Q: The target is RecX from Bacteroidaceae, a regulatory protein, and the binder is a 67-residue minibinder.

Target: MEINDARVSAARLCSQQERCSSDIIEKLHQWQIPDKDIDRILAFLKKENFLDDRRYATLYVKDKFRINKWGKIKIRYMLRQKQVPEELIEEALNSLSDNDYRETCLQLLRSKIKSIKDTNPLARKAKLLRFASQRGFESEVIYKAMMRLGE

Starting binder: RPPRYSPSEQRLRLRLRVKAFVLHAAATGDPRAIAAASRQYAREYRRAIRNYRQSLSDFDDDDDDDQ

Predicted starting complex, target first:
């Protein structure tokens, strides 16, 4: 693929959904674009506001928390795999309301309790902790939510 | 269920779609390629408007011809 075609195609990809730099670099490699031309295309996409890793991280955190009900541990891990700079990841995670974060964890546990059949309090507590931990919530947040539910 | 995009985010998404269309049209200059890109853009634009209207629950079959 020639550089002008790649530039137009990359802009189209960014216009269809929010992308991070690593997503676009991967596509440009698949299109066999030389590394020097990759840098030029990225600079163009950033200048024209098609690509913005800060904006990507903010929307990613918002989407994964609000829709998928992921905790910060899991969201951070996934953004690191996308090679988003650590400063931008933490900025985006810190934009979540602490109250919304705690309330989401509480509601997840409240729903999960209905499916736990164990009567042993330690077994119930272990299952609740495992469930919320697998979604990426911190142990301290989970314990505080369990205390509010009388668990 | 909360909407995926705020109004400002939605406006940015639409603006970027227009910019990508302009880039494609400028790069080709071919009337058939421009027509094809225009049809693709129109489909994507209608989808974005439909998603926004679904969040408001106020509009059926009403395109943006009155905007």
């Amino acid at each position: 693929m020639e550089i002008n075609d790649a530039r137009v195609s990359a802009a189209r990809l960014c216009s269809q959904q929010e992308r991070c730099s690593s997503d676009i670099i991967e596509k440009l490699h698949q299109w066999q674009i030389p590394d020097k031309d990759i840098d030029r295309i990225l600079a163009f996409l950033k200048k024209e506001n098609f690509l913005d890793d800060r904006r990507y991280a903010t929307l990613y955190v918002k989407d994964k928390f609000r829709i998928n009900k992921w905790g910060k541990i899991k969201i951070r891990y996934m953004l690191r795999q996308k090679q988003v700079p650590e400063e931008l990841i933490e900025e985006a995670l810190n934009s979540l309301s602490d109250n919304d974060y705690r309330e989401t964890c509480l509601q997840l546990l409240r729903s999960k309790i209905k499916s736990i059949k164990d009567t042993n309090p330690l077994a119930r507590k272990a299952k609740l902790l495992r469930f919320a931990s697998q979604r990426g919530f911190e142990s301290e947040v989970i314990y505080k939510a369990m205390m509010r539910l009388g668990e | 269920r909360p909407p995926r995009y705020s109004p400002s985010e939605q406006r940015l998404r639409l603006r970027l779609r227009v910019k990508a269309f302009v880039l494609h049209a400028a790069a080709t200059g071919d009337p058939r390629a421009i027509a094809a890109a225009s049809r693709q853009y129109a489909r994507e634009y209608r989808r974005a408007i439909r998603n926004y209207r679904q969040s408001l629950s106020d509009f059926d079959d009403d395109d943006d011809d009155d905007q």

What is the site like?

A: Mostly helical, with hydrophobic residues such as F50 and L59 among charged ones such as R12, E18 and R55. All structures and binding effects here are predictions and may be mistaken.

Q: Would changing the binder's L to Q at position 16 and E to D at position 44 make a stronger or weaker candidate?

A: Far weaker, by prediction. L16, in the first helix, rests against target S15 and F50; E44, in the second, hydrogen-bonds to target Q16. The variant has no reliable pose, perhaps because polar glutamine suits F50 poorly.

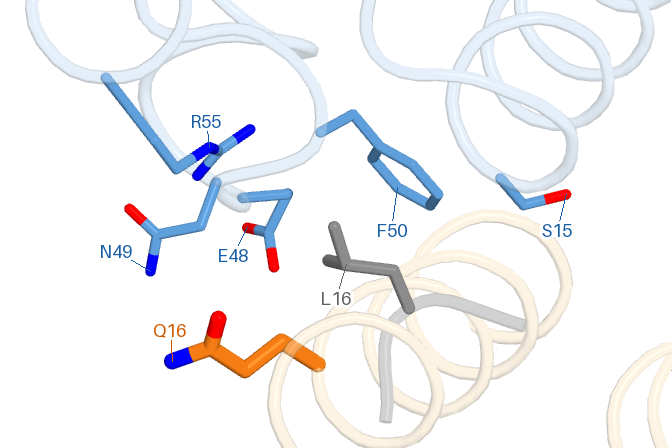
L to Q at position 16 near target S15 and F50, with the old side chain gray, the new orange and target residues blue. Here and below, any dashes link polar atoms that lie close in one sampled model; the description keeps to bonds found in a majority of the models.

Q: Good or bad: S to R at position 6 and R to E at position 13?

A: Very bad for predicted binding. Loop residue S6 only grazes the target, but first-helix R13 hydrogen-bonds to its backbone and salt-bridges its E18. No convincing pose remains; glutamate may repel E18.

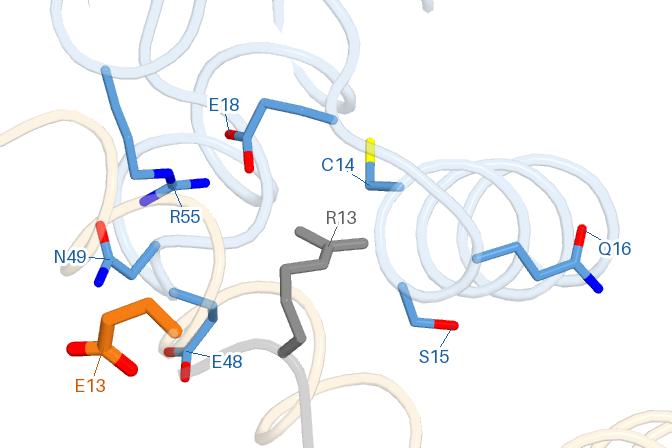
R to E at position 13, overlaid on the earlier pose, near target C14, S15 and E18.

Q: Any benefit from E to N at position 9 and A to E at position 26?

A: Yes, a predicted benefit. In the first helix, N9 stays against target L59 and trades a salt bridge with K62 for a hydrogen bond to E18, which a neutral amide plausibly suits. Position 26 makes no lasting contact. Both changes enter the working design.

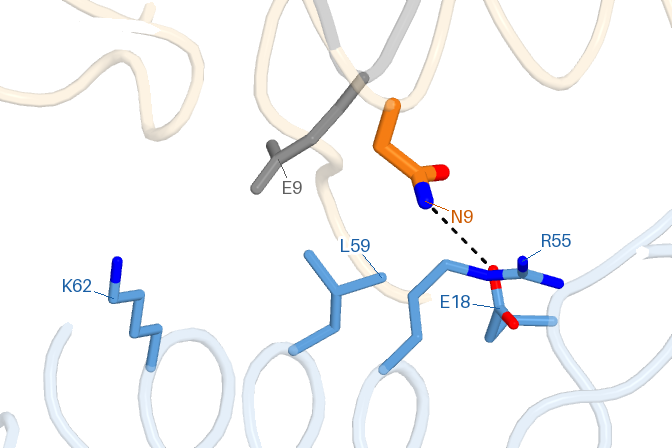
E to N at position 9, with target E18, L59 and K62.

Q: After R to F at position 1 and D to P at position 63, does it bind more or less avidly?

A: Much less, the prediction says. F1 gains a hydrophobic seat around target Y56, L59 and Y60, but the binder's Y5 and N9 lose target E18. Proline removes a salt bridge to target R66 and may distort the second helix.

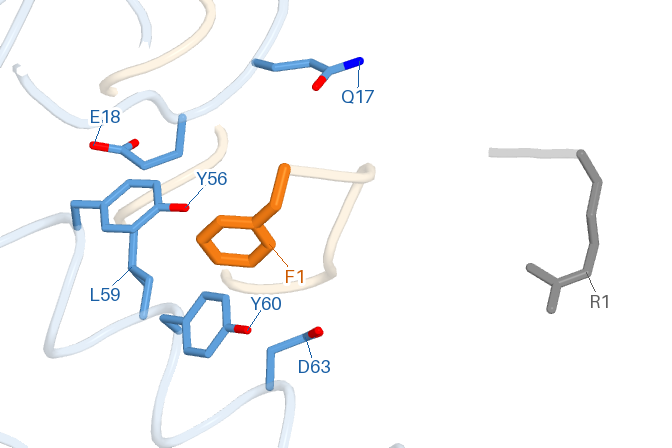
R to F at position 1, old binder overlaid on the new pose, with target Y56, L59 and Y60.

Q: What do Y to Q at position 5 and E to D at position 44 do to affinity?

A: They are expected to reduce it. D44 retains E44's salt bridge to target R12 and hydrogen bond to Q16. In the opening loop, Q5 keeps target L59 but loses tyrosine's hold on E18, the likelier cost.

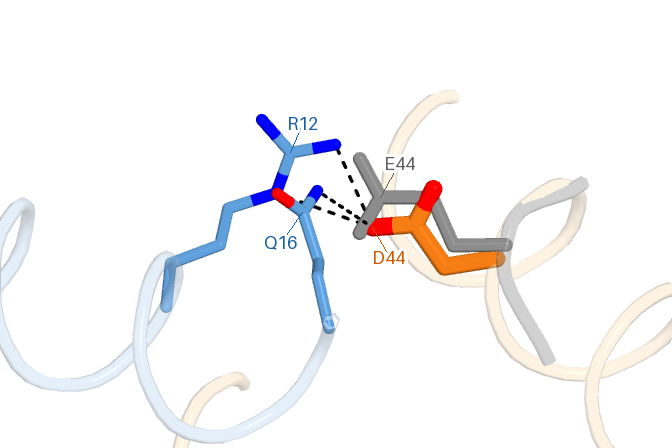
E to D at position 44, with target R12 and Q16.

Q: With R to E at position 1 and L to Q at position 12, is it stronger or weaker than the working design?

A: Weaker, as modelled. E1's backbone gains a hydrogen bond to target K64. First-helix Q12 still lies against target R55, though leucine may suit arginine's hydrocarbon stem better.

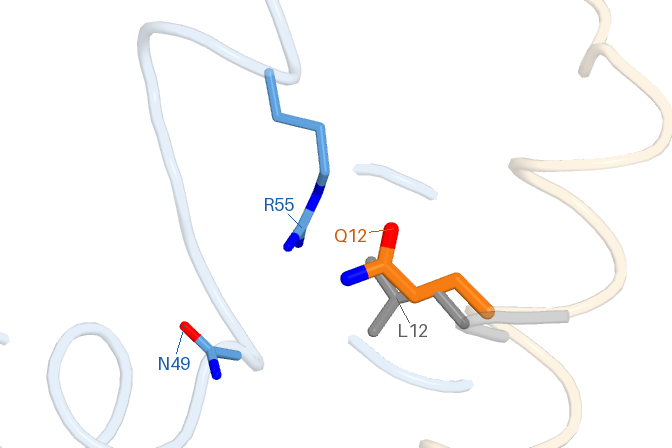
L to Q at position 12, with target N49 and R55.

Q: Would L to M at position 23 and D to A at position 65 give a stronger or weaker candidate?

A: A far weaker one, by prediction. First-helix M23 adds target V8, A11 and F50 to leucine's contact with F44, but neighbouring H24 loses V8. Near the binder's end, alanine forfeits a salt bridge to target K62. Either change could be responsible.

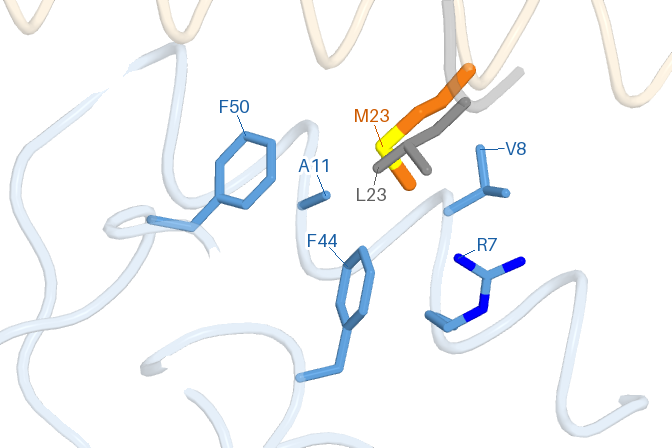
L to M at position 23, with target V8, A11, F44 and F50.

Q: Good or bad: L to F at position 12 and I to L at position 49?

A: Very bad, computationally. F12 reaches target N49 as well as R55, while the binder's Y5 and N9 lose E18, so the ring may shift the helix. Second-helix position 49 stays off the interface.

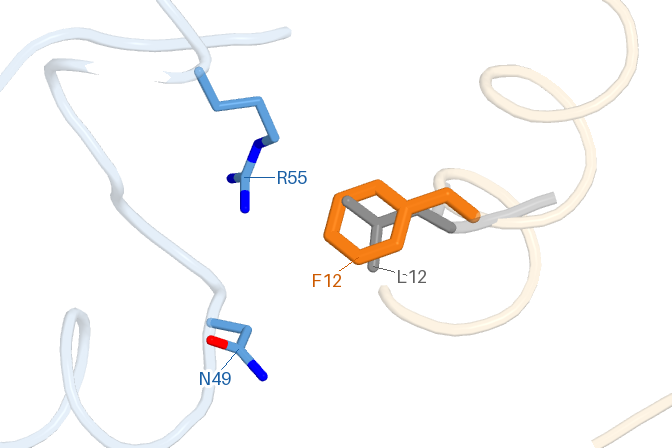
L to F at position 12, with target N49 and R55.

Q: Any benefit from P to L at position 3 and Q to E at position 40?

A: Yes, an expected gain. Proline touches only target D63, whereas leucine extends from the loop onto hydrophobic Y56, L59 and Y60. Second-helix E40 turns a glancing contact with target R12 into a salt bridge. Either could help, and both are kept.

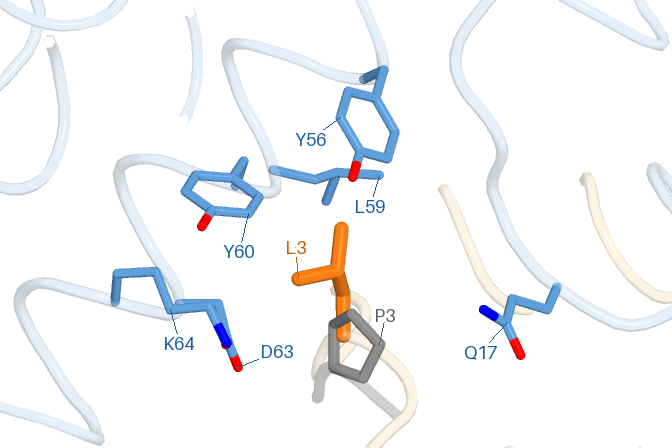
P to L at position 3, with target Y56, L59, Y60 and D63.

Q: After E to V at position 44 and F to A at position 59, more or less avid?

A: Predicted to be much less avid. Valine cannot replace glutamate's polar bonds to target R12 and Q16, and the binder's E40 and Y41 lose R12 too. Second-helix position 59 has no stable contact either way.

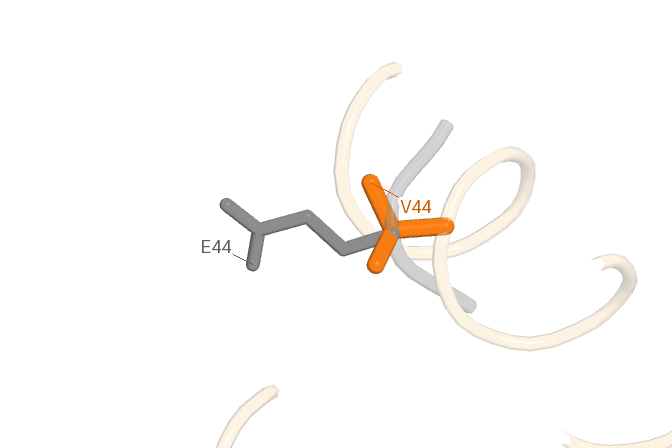
E to V at position 44, old binder overlaid on the new pose, with no target residue close enough to draw.

Q: What about affinity after R to L at position 4 and L to W at position 12?

A: Modelled affinity drops sharply. Loop residue L4 keeps a backbone hydrogen bond to target D63 and adds I67. W12, like phenylalanine, adds target N49, while the binder's Y5 and E40 lose contacts. Bulk may again be the problem.

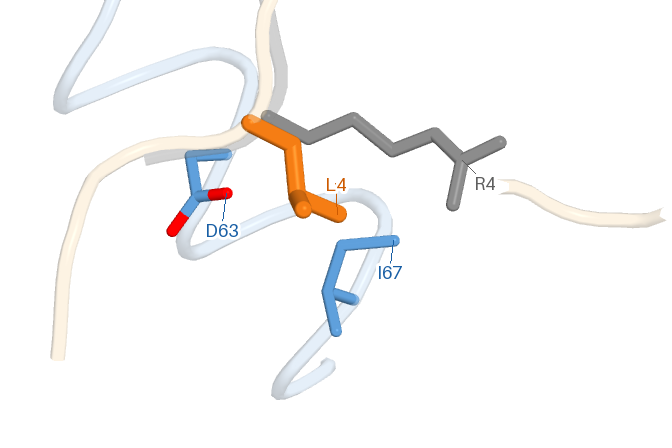
R to L at position 4, with target D63 and I67.

Q: With R to T at position 17 and E to D at position 44, stronger or weaker than the working design?

A: Stronger, by prediction, and both carry forward. First-helix T17 gives up arginine's hydrogen bond to target Q16 and only brushes S15. D44 preserves the links to target R12 and Q16. The contacts don't explain the gain.

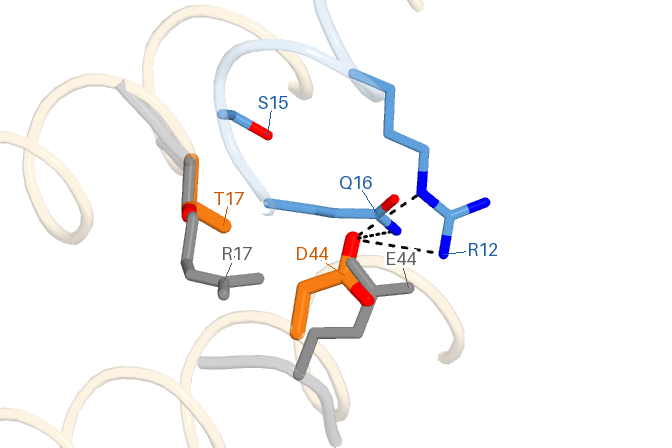
E to D at position 44 and R to T at position 17, with target R12, S15 and Q16.

Q: Would A to E at position 36 and I to L at position 49 make a stronger or weaker candidate?

A: Neither; the predictions are about equivalent, so the working design stands. Both second-helix positions stay clear of the target, which suggests F12 was the trouble in the earlier round with L49.

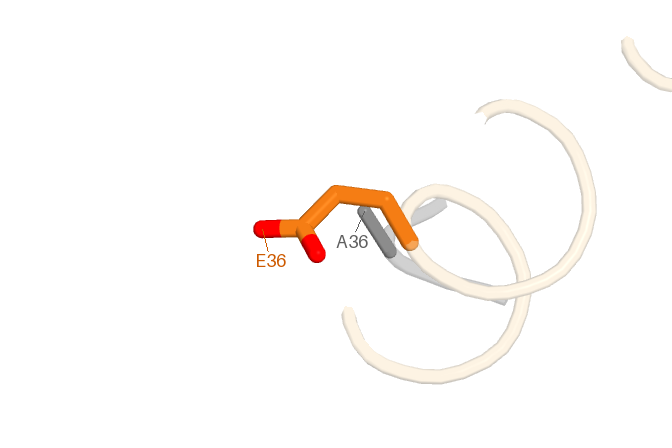
A to E at position 36, with no target residue close enough to draw.

Q: Good or bad: P to G at position 2 and D to N at position 62?

A: Neither, as computed, and they aren't kept. These positions, near opposite ends of the binder, make no steady contact before or after. Binder R1 loses target I67 and N68, while L3 gains L59.

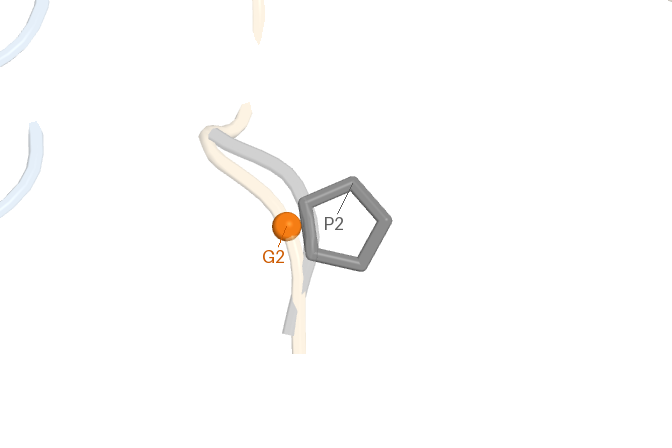
P to G at position 2, with no target residue close enough to draw.

Q: Any benefit from L to P at position 16 and A to R at position 20?

A: None; they are a large predicted liability. Both original residues sit against target F50, and the variant finds no dependable pose. Proline may break the first helix, and arginine may not fit alanine's space.

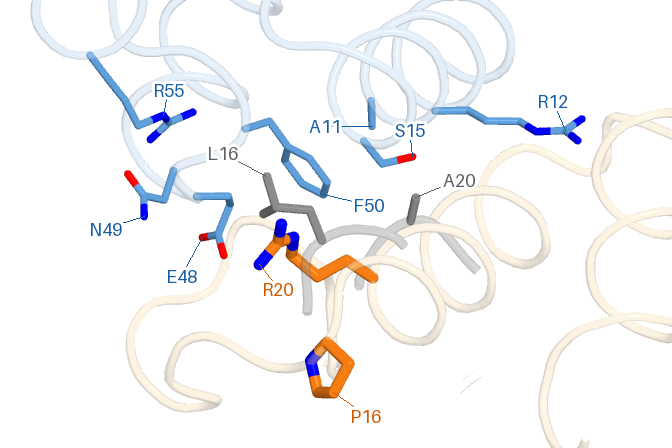
L to P at position 16 and A to R at position 20, overlaid on the earlier pose, near target S15 and F50.

Q: After L to H at position 12 and D to N at position 44, more or less avid?

A: Far less avid, the prediction suggests. H12 adds hydrogen bonds to target N49 and R55, but binder N9 loses E18. Uncharged N44 loses target R12 and hardly reaches Q16, so the missing charge may matter.

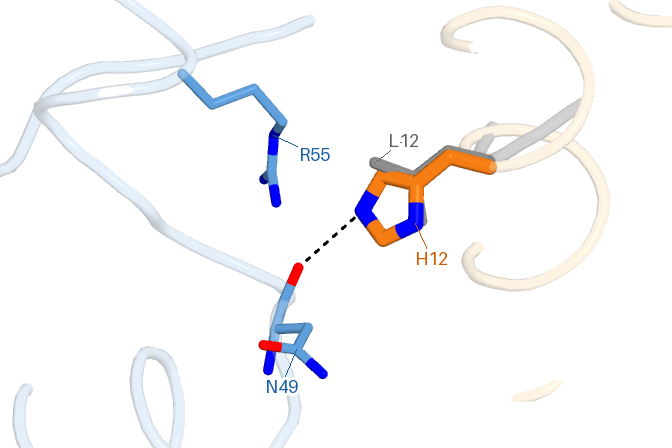
L to H at position 12, with target N49 and R55.

Q: What do R to Y at position 4 and T to I at position 17 do to affinity?

A: They leave predicted affinity about level and aren't kept. Y4 loses target I67 but holds D63 through its backbone, which needs no particular side chain. I17 sits more fully against target S15.

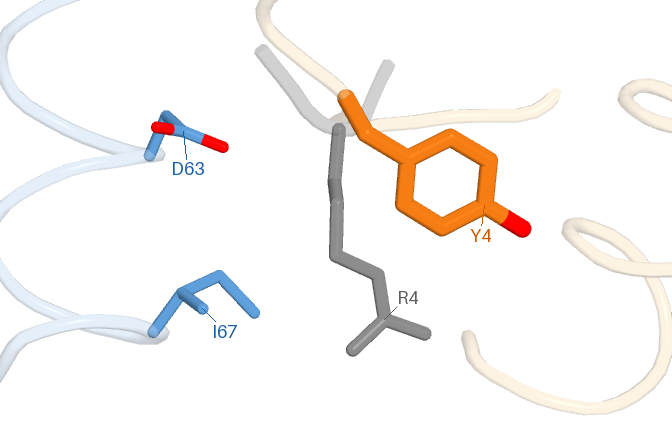
R to Y at position 4, with target D63 and I67.

Q: Which design is best overall?

A: The one carrying L3, N9, T17, E26, E40 and D44, predicted to bind far better than the start, with a confidently modelled interface.

Final binder: RPLRYSPSNQRLRLRLTVKAFVLHAEATGDPRAIAAASREYARDYRRAIRNYRQSLSDFDDDDDDDQ

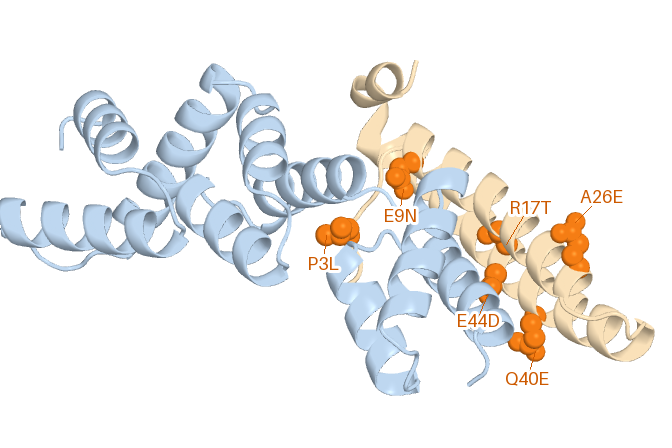
The final complex, target pale blue and binder pale orange, with changed side chains as orange spheres.

Q: What does this target want from a binder?

A: Changes came in pairs, so individual preferences are inferred. The predictions favor hydrophobic L16 and small A20 against target F50, with L23 on V8 and F44, and L3 near Y60. Around target E18, they favor aromatic Y5, neutral N9 and positive R13, while K19 pairs with target E48. Facing target R12, they favor acids at binder positions 40 and 44.

They disfavor reversing the charge at 13, removing it at 44, putting proline in the contact helix, or replacing L12 with anything polar or bulky. Extra local contacts often fail to help when the hold on target E18 loosens.